# A nanobody against Molluscipoxvirus MC120L

The target, MC120L from Molluscipoxvirus: MFVADNTLLLLPRGTPWPSGLTAGGRVLTPFNARAYVHVAHTDEPFDVDERVPAVCMVNPTYEQLLRTCVFLRRRRWGGELRLLLERRRDAQPFCG

The starting nanobody, numbered sequentially along its chain: QVQLQESGGGLVQAGGSLRLSCAASGRTSSISLMGWFRQAPGKEREFVAAINWRSGSTYDADSVKGRFAISRDNAKNTVYLQMNSLKPEDTAVYYCAANEYPYGIAHPDNYKYWGQGTQVTVSS

Structure prediction before any mutation:
């Protein structure tokens, strides 16, 4: 999965780093990711502004997804919300 | 480059108050997040409070809620931490920190700029 530079990556607690994420022509690892993307935990405080072109949520729960959609709409943020569902094949919901 | 300078630390009796200041200088127009961390001897660095410079939103650690307040003076590029009802367990070196992005507010790895720290000692 390719993500744009400056994507905000929202990670779940207690799970391994997602495989197959790339940005800037490189596979992202815990050690190189912050050179290309922003990293936060899904349940920790975070924010967005116009400098963030996309938010990518990794394996969110339904409640986490809904809460994030409400927050992004409240901020009137115009970027793309993306989902990375590892070992899952379910359809991805969108907000916005 | 951004430089941060803390001031206002010192010795105070339990129940007392102090106000810390952190002045930012250099290329400050890019700063979106400023905050405070603290480190007591033998402990890891702990988030205290932060303010989103653009929105004005504030964030406090549970351990200081209702006692500490973060505020800003945009004209002076300065952040303040008002500390009230101080307890001996608030004794620590307090560090000012800043970042260009307001993402991941409570995690020190997301802060690019750091001050040298100011000592706060609360006696019983």
């Amino acid at each position: 999965m390719f993500v744009a530079d400056n994507t905000l990556l929202l990670l779940p607690r207690g799970t391994p780093w997602p495989s197959g994420l790339t940005a800037g022509g490189r596979v992202l690892t815990p050690f190189n990711a912050r050179a290309y993307v922003h990293v936060a935990h899904t349940d920790e405080p975070f924010d967005v502004d116009e400098r963030v072109p996309a938010v990518c949520m990794v394996n969110p729960t339904y409640e986490q997804l809904l809460r994030t959609c409400v927050f992004l709409r409240r901020r009137r943020w115009g970027g793309e919300l993306r989902l990375l569902l590892e070992r899952r094949r379910d359809a991805q919901p969108f907000c916005g | 480059q951004v430089q941060l300078q803390e001031s206002g630390g010192g010795l105070v009796q339990a129940g007392g108050s102090l106000r810390l200041s952190c002045a930012a200088s250099g290329r400050t127009s890019s700063i979106s997040l400023m905050g405070w961390f603290r480190q007591a001897p033998g402990k890891e660095r702990e988030f205290v409070a932060a303010i989103n410079w653009r929105s004005g939103s504030t964030y406090d650690a549970d351990s200081v809620k209702g006692r500490f307040a973060i505020s800003r003076d945009n004209a002076k590029n300065t952040v303040y931490l008002q500390m009230n009802s101080l307890k001996p367990e608030d004794t620590a070196v307090y560090y000012c920190a800043a970042n260009e992005y307001p993402y991941g507010i409570a995690h020190p790895d997301n802060y690019k700029y750091w001050g040298q720290g100011t000592q706060v000692t609360v006696s019983s």

Every structure and binding outcome here is predicted by computation, and none is measured.

## Round 1

Replacing tyrosine 101 with arginine and proline 102 with serine, both in the binder's CDR3, is predicted to be harmful. In the incumbent, the best design so far, Tyr101 rests against target His38 and Arg51, and Pro102 against target Asp47. The variant has no reliable placement on the target. Losing proline's rigid ring may loosen the loop, but the replacements cannot be judged separately.

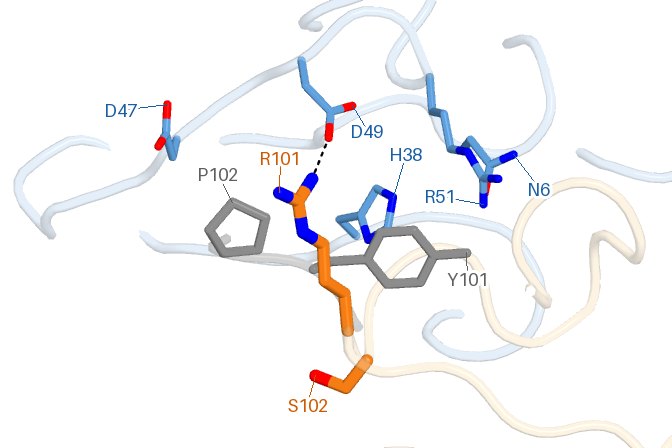
Tyrosine 101 to arginine and proline 102 to serine near target His38, Asp47 and Arg51, with old side chains gray, new ones orange and target residues blue. These views use one predicted model apiece and draw its polar contacts as dashes; the description keeps to bonds found in a majority of the models.

## Round 2

With asparagine 52 to leucine in CDR2 and glycine 104 to lysine in CDR3, the nanobody is predicted to bind worse. Asn52 forms a hydrogen bond to target Asp47 that a leucine side chain cannot supply. Gly104 only grazes target Ala40, Pro45 and Phe46. The new pose is too uncertain to show how lysine fits, and the incumbent stays.

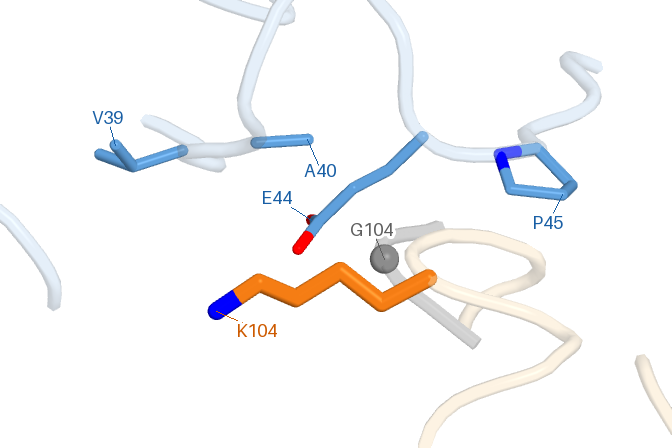
Glycine 104 to lysine, beside target Val39, Ala40, Glu44 and Pro45.

## Round 3

Arginine 54 to glutamate in CDR2, paired with tyrosine 103 to leucine in CDR3, is predicted to destabilize the complex. Arg54 forms salt bridges with target Asp49 and Glu50, which glutamate would be expected to repel. Tyr103 lies against target Leu8, His38, Asp47, Val48, Asp49 and Val52 and hydrogen-bonds to Asp49. Leucine lacks both its ring and its hydroxyl. Either loss could explain why no dependable pose emerges.

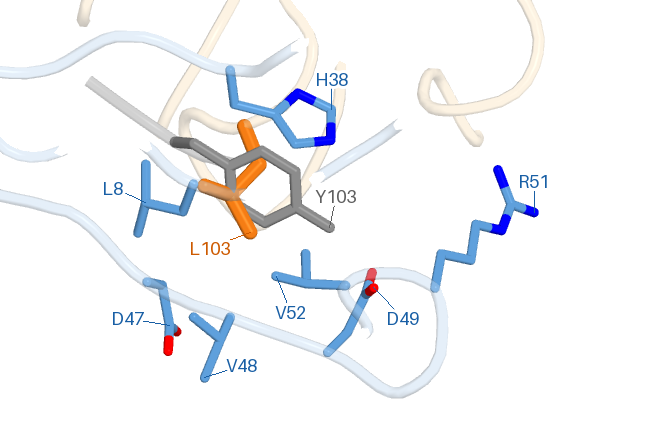
Tyrosine 103 to leucine, among target Leu8, His38, Asp47, Asp49 and Val52.

## Round 4

Worse binding is predicted for arginine 54 to alanine with proline 102 to lysine. Alanine relieves the binder's like-charge encounter with target Arg51 but gives up the salt bridges to Asp49 and Glu50. Lysine might seem to suit target Asp47, yet it also frees a backbone that proline restrains. The variant's placement is unresolved, and the incumbent stands.

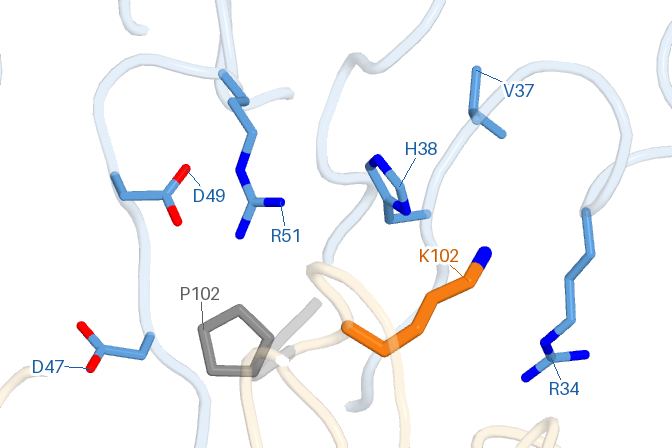
Proline 102 to lysine, overlaid on the earlier pose near target His38, Asp47, Asp49 and Arg51.

## Round 5

The CDR3 replacements tyrosine 101 to histidine and isoleucine 105 to serine are predicted to be harmful. Histidine offers a smaller ring to target His38 and Arg51. Ile105 leans on target Pro45, and the two share a backbone hydrogen bond. Serine could keep that bond but offers little nonpolar surface. Without a trustworthy pose, weaker packing remains only a plausible cause.

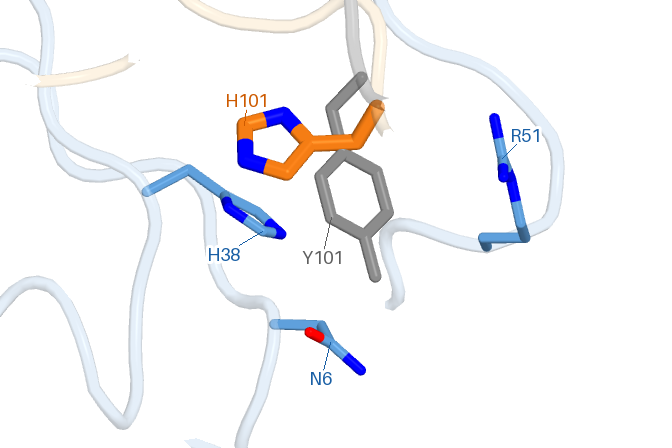
Tyrosine 101 to histidine, near target Asn6, His38 and Arg51.

## Round 6

A variant carrying serine 55 to threonine in CDR2 and asparagine 110 to arginine in CDR3 is predicted to bind worse. Ser55 makes only glancing contact with target Asp47 and Arg75. Asn110 hydrogen-bonds to target Arg34, so arginine would put a positive charge where a hydrogen-bond acceptor sits. Repulsion is a reasonable suspicion, although the variant settles into no clear pose.

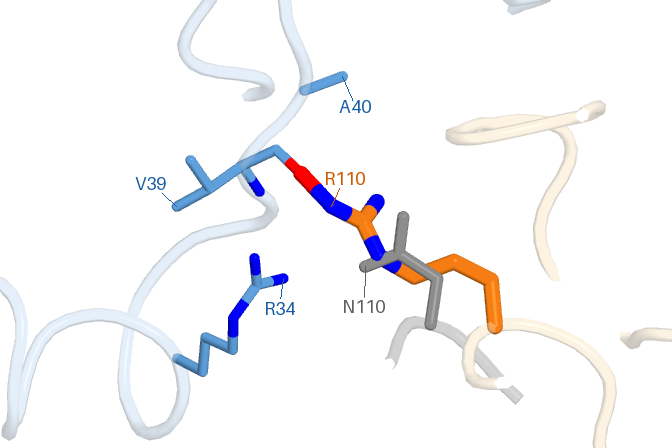
Asparagine 110 to arginine, near target Arg34, Val39 and Ala40.

## Round 7

Tyrosine 103 to methionine with glycine 104 to aspartate is predicted to be harmless, though no improvement. Met103 keeps contact with target Leu8, His38, Asp47 and Val52 but loses the hydrogen bond to Asp49. Asp104 gains a salt bridge to target Arg34 and meets Val39 and Ala40, while approaching the like-charged Glu44. Binder Tyr59 also picks up a hydrogen bond to target Arg75. Gains and losses may cancel, and the incumbent is retained.

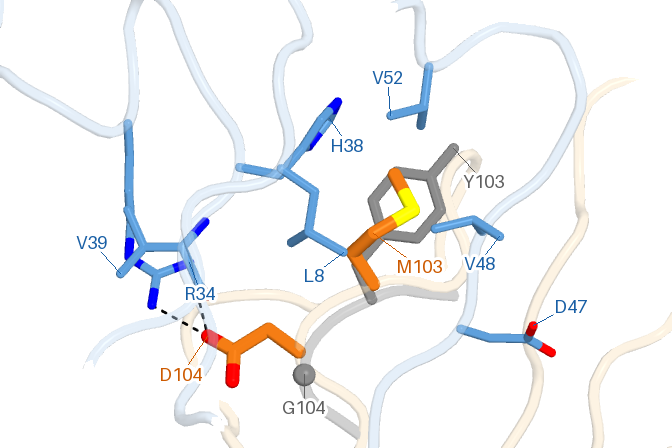
Tyrosine 103 to methionine and glycine 104 to aspartate, with target Leu8, Arg34, His38, Val39 and Asp47.

## Round 8

Glycine 104 to glutamate and histidine 107 to serine, both in CDR3, are together predicted to stabilize the complex. Glu104 forms a salt bridge with target Arg34 and lies against Val39, apparently avoiding the approach to Glu44 seen with aspartate. Binder Tyr103 gains a backbone hydrogen bond with target Asp47, while binder Asn110 loses its bond to Arg34.

Position 107 has no lasting target contact in either form, so the contacts point to glutamate, though its effect is not isolated. Both replacements enter the new incumbent.

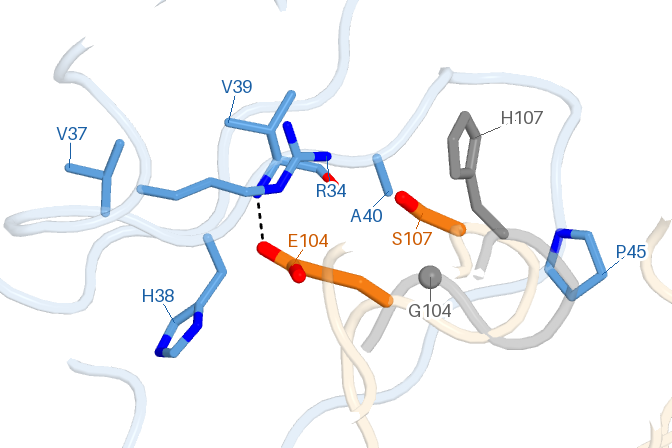
Glycine 104 to glutamate and histidine 107 to serine, with target Arg34, Val39, Ala40 and Pro45.

## Round 9

Predicted binding is essentially unchanged by glutamate 100 to tyrosine and glutamate 104 to glutamine. Either residue at CDR3 position 100 merely brushes target Arg51. Gln104 gives up the salt bridge to target Arg34 but rests against His38 and Val39. This suggests that a long side chain contributes at 104 even without a charge. The incumbent stays.

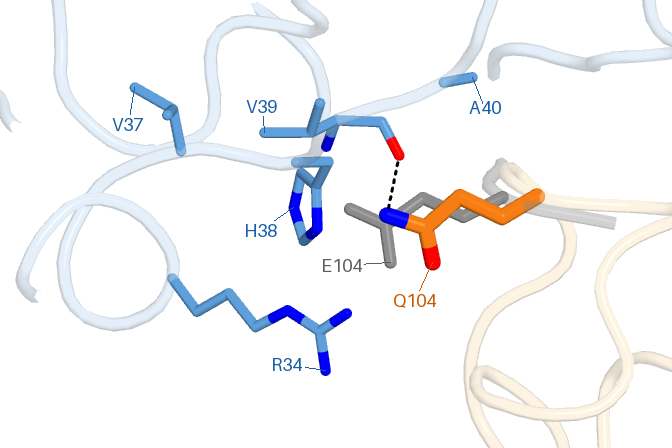
Glutamate 104 to glutamine, beside target Arg34, His38 and Val39.

## Round 10

Combining glutamate 100 to glutamine with proline 102 to asparagine is predicted to be very harmful. In the incumbent, Glu100 only skims target Arg51, and Pro102 only skims Asp47, Asp49 and Arg51. Such light contacts do not explain why the variant loses a credible pose. Since position 100 has just tolerated tyrosine, proline's influence on loop shape is the likelier cause.

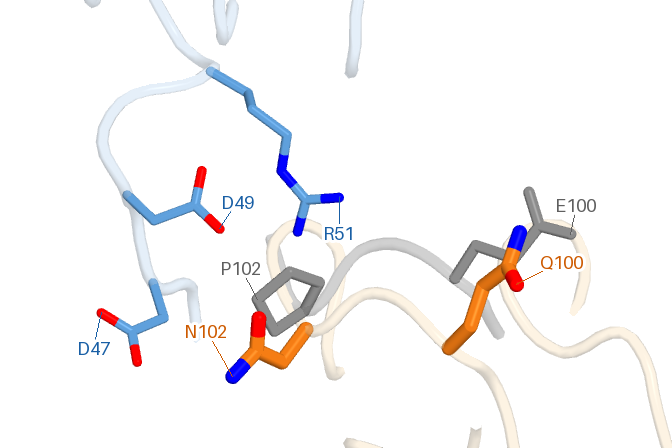
Glutamate 100 to glutamine and proline 102 to asparagine, near target Asp47, Asp49 and Arg51.

## Round 11

The nanobody is predicted to bind far worse with proline 102 to methionine and glutamate 104 to glutamine. No reliable pose remains. Glutamine cannot form the salt bridge to target Arg34, but it is tolerated in round 9, so suspicion again falls on position 102. Methionine is nonpolar like proline, yet does nothing comparable to restrict the backbone.

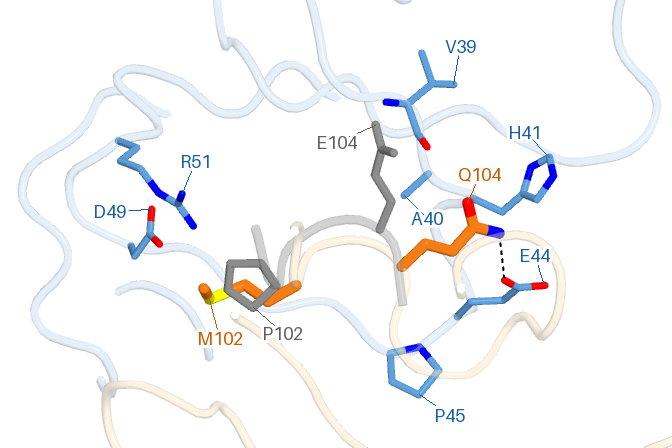
Proline 102 to methionine and glutamate 104 to glutamine, with target Val39, Glu44, Asp49 and Arg51.

## Round 12

Tyrosine 59 to leucine in CDR2, together with tyrosine 101 to glycine, is predicted to destabilize the complex severely. The incumbent's Tyr59 hydrogen-bonds to target Asp47, which leucine cannot do. Glycine removes the whole side chain that covers target His38 and Arg51 and makes CDR3 more flexible. The variant's position is uncertain, and either replacement could be responsible.

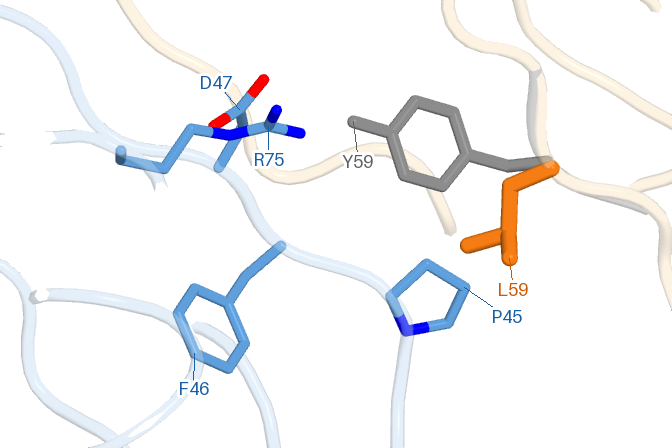
Tyrosine 59 to leucine, overlaid on the earlier pose beside target Pro45, Phe46, Asp47 and Arg75.

## Round 13

Tyrosine 101 to phenylalanine and glutamate 104 to arginine are predicted to be harmless as a pair, leaving the incumbent in place. Phe101 preserves the contacts with target His38 and Arg51, so the hydroxyl seems dispensable. Arg104 bridges to target Glu44 instead of Arg34, lies along Val39 and Ala40, and hydrogen-bonds to the Val39 backbone. With partners of both signs within reach, position 104 appears to accept either charge.

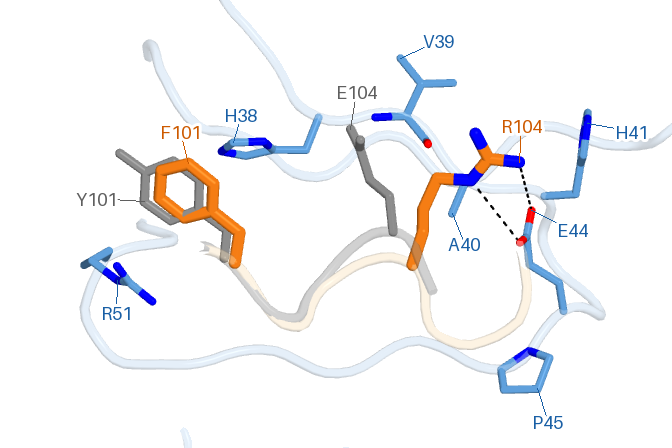
Tyrosine 101 to phenylalanine and glutamate 104 to arginine, with target His38, Val39, Glu44 and Arg51.

## Round 14

Introducing tyrosine 59 to tryptophan and tyrosine 101 to arginine is predicted to be helpful. Trp59 trades the hydrogen bond to target Asp47 for packing against Pro45 and Asp47, plausibly because its broad ring system covers both. Arg101 stays against target His38 but no longer lies on Arg51.

Both replacements pass into the new incumbent. Arg101 also appears in round 1, so the predicted loss there may stem from Ser102 or from the different surrounding sequence.

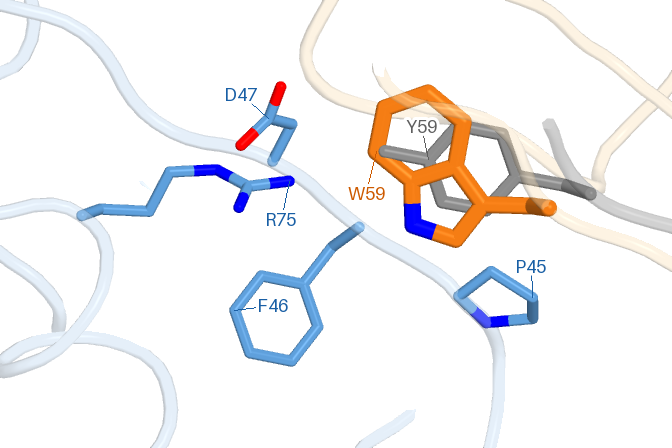
Tyrosine 59 to tryptophan, beside target Pro45, Phe46, Asp47 and Arg75.

## Round 15

Far worse binding is predicted for proline 102 to tyrosine with tyrosine 103 to aspartate. The incumbent's Tyr103 nestles among target His38, Asp47, Val48, Asp49 and Val52 and hydrogen-bonds to Asp49 and Arg51. Aspartate would leave much of that space empty and bring negative charge to an acidic stretch. With proline also gone, no convincing pose is found.

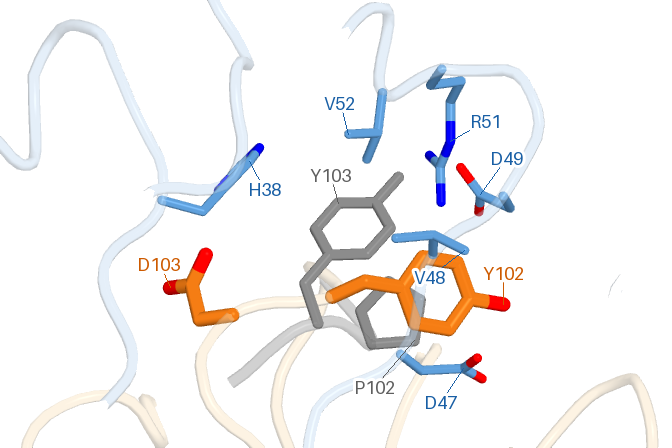
Proline 102 to tyrosine and tyrosine 103 to aspartate, overlaid on the earlier pose near target His38, Asp47, Asp49 and Arg51.

## Round 16

Returning arginine 101 to tyrosine and glutamate 104 to glycine is predicted to be harmful. Tyr101 regains target Arg51, which also hydrogen-bonds to binder Ser32 and the Glu100 backbone. Gly104 and Pro102 form backbone bonds with target Pro45 and Asp47, respectively.

These gains apparently fail to repay the losses. Position 104 leaves target Arg34, His38 and Val39, binder Trp59 comes off Pro45, and Tyr103 loses its backbone bond with Asp47. The incumbent holds.

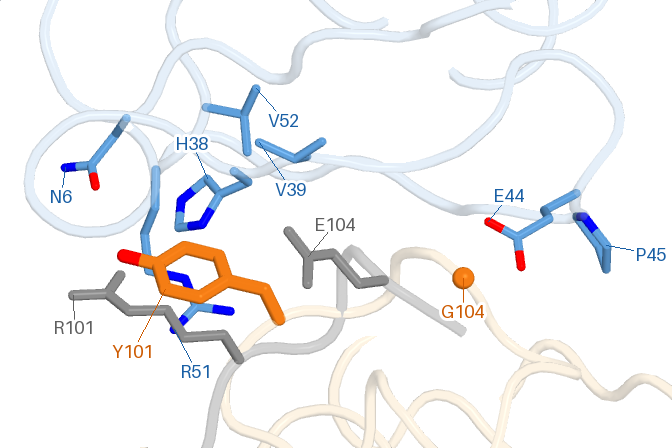
Arginine 101 to tyrosine and glutamate 104 to glycine, with target His38, Val39, Pro45 and Arg51.

## Round 17

With aspartate 109 to glutamate and asparagine 110 to serine in CDR3, the nanobody is predicted to bind better. Asp109 has no persistent target contact, whereas the longer Glu109 just reaches target Arg34 and His41. Ser110 keeps the hydrogen bond to Arg34 that Asn110 makes in the incumbent. Binder Arg101 gains a bond to the Arg34 backbone, perhaps through a small adjustment of the loop. The variant becomes the incumbent.

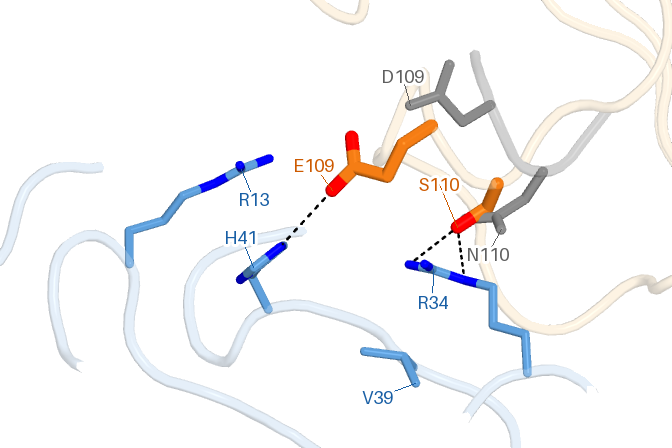
Aspartate 109 to glutamate and asparagine 110 to serine, near target Arg13, Arg34, Val39 and His41.

## Round 18

Tryptophan 59 to isoleucine with tyrosine 103 to histidine is predicted to destabilize the complex greatly. Ile59 still meets target Pro45 but no longer covers Asp47. His103 retains most of tyrosine's contacts yet loses the hydrogen bond to target Arg51, and binder Arg101 no longer rests on His38. Smaller side chains may loosen the fit, though these modest changes do not fully explain so large a decline. The incumbent remains.

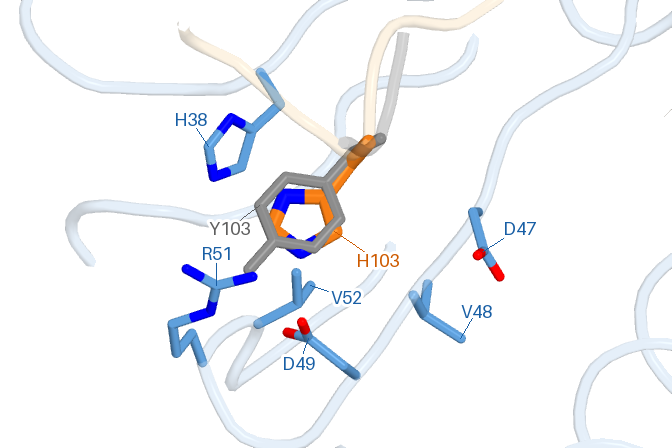
Tyrosine 103 to histidine, among target His38, Asp47, Asp49, Arg51 and Val52.

## The final design and what MC120L favors

The best design comes from round 17: QVQLQESGGGLVQAGGSLRLSCAASGRTSSISLMGWFRQAPGKEREFVAAINWRSGSTWDADSVKGRFAISRDNAKNTVYLQMNSLKPEDTAVYYCAANERPYEIASPESYKYWGQGTQVTVSS

It carries Trp59, Arg101, Glu104, Ser107, Glu109 and Ser110. It is predicted to bind far better than the starting nanobody, through a confidently modelled interface.

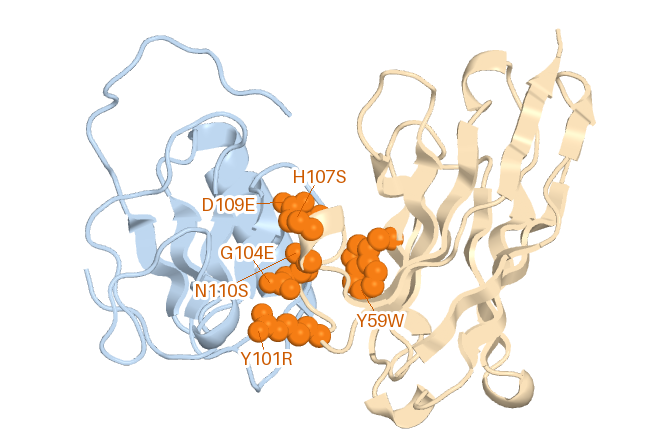
The whole final complex, with the target pale blue, the binder pale orange and the side chains that differ from the start as orange spheres.

The predictions favor a CDR3 that spans the target's His38–Val39 strand and the loop from Glu44 to Val52. At its center, binder Tyr103 combines a broad ring with hydrogen bonds to target Asp47, Asp49 and Arg51. Beside it, Pro102 probably shapes the loop, since every variant lacking it loses a dependable pose. Position 101 suits arginine, which engages target His38 and the Arg34 backbone, although tyrosine and phenylalanine also fit.

Position 104 favors a long side chain against target Val39. Glutamate pairs with Arg34, while glutamine and arginine are tolerated. Nonpolar Ile105 and Ala106 cover the region around target Pro45, and small, polar Ser110 bonds to Arg34. In CDR2, the predictions favor a large aromatic at 59 over target Pro45 and Asp47, and a positive charge at 54 facing Asp49.

They argue against replacing Pro102, removing the charge of Arg54, putting aliphatic residues at 59, using glycine at 101 or 104, and setting arginine at 110 opposite target Arg34. At 103, leucine, aspartate and histidine all accompany predicted losses, and methionine only breaks even. Because every replacement is tested with a partner, each of these preferences remains an inference.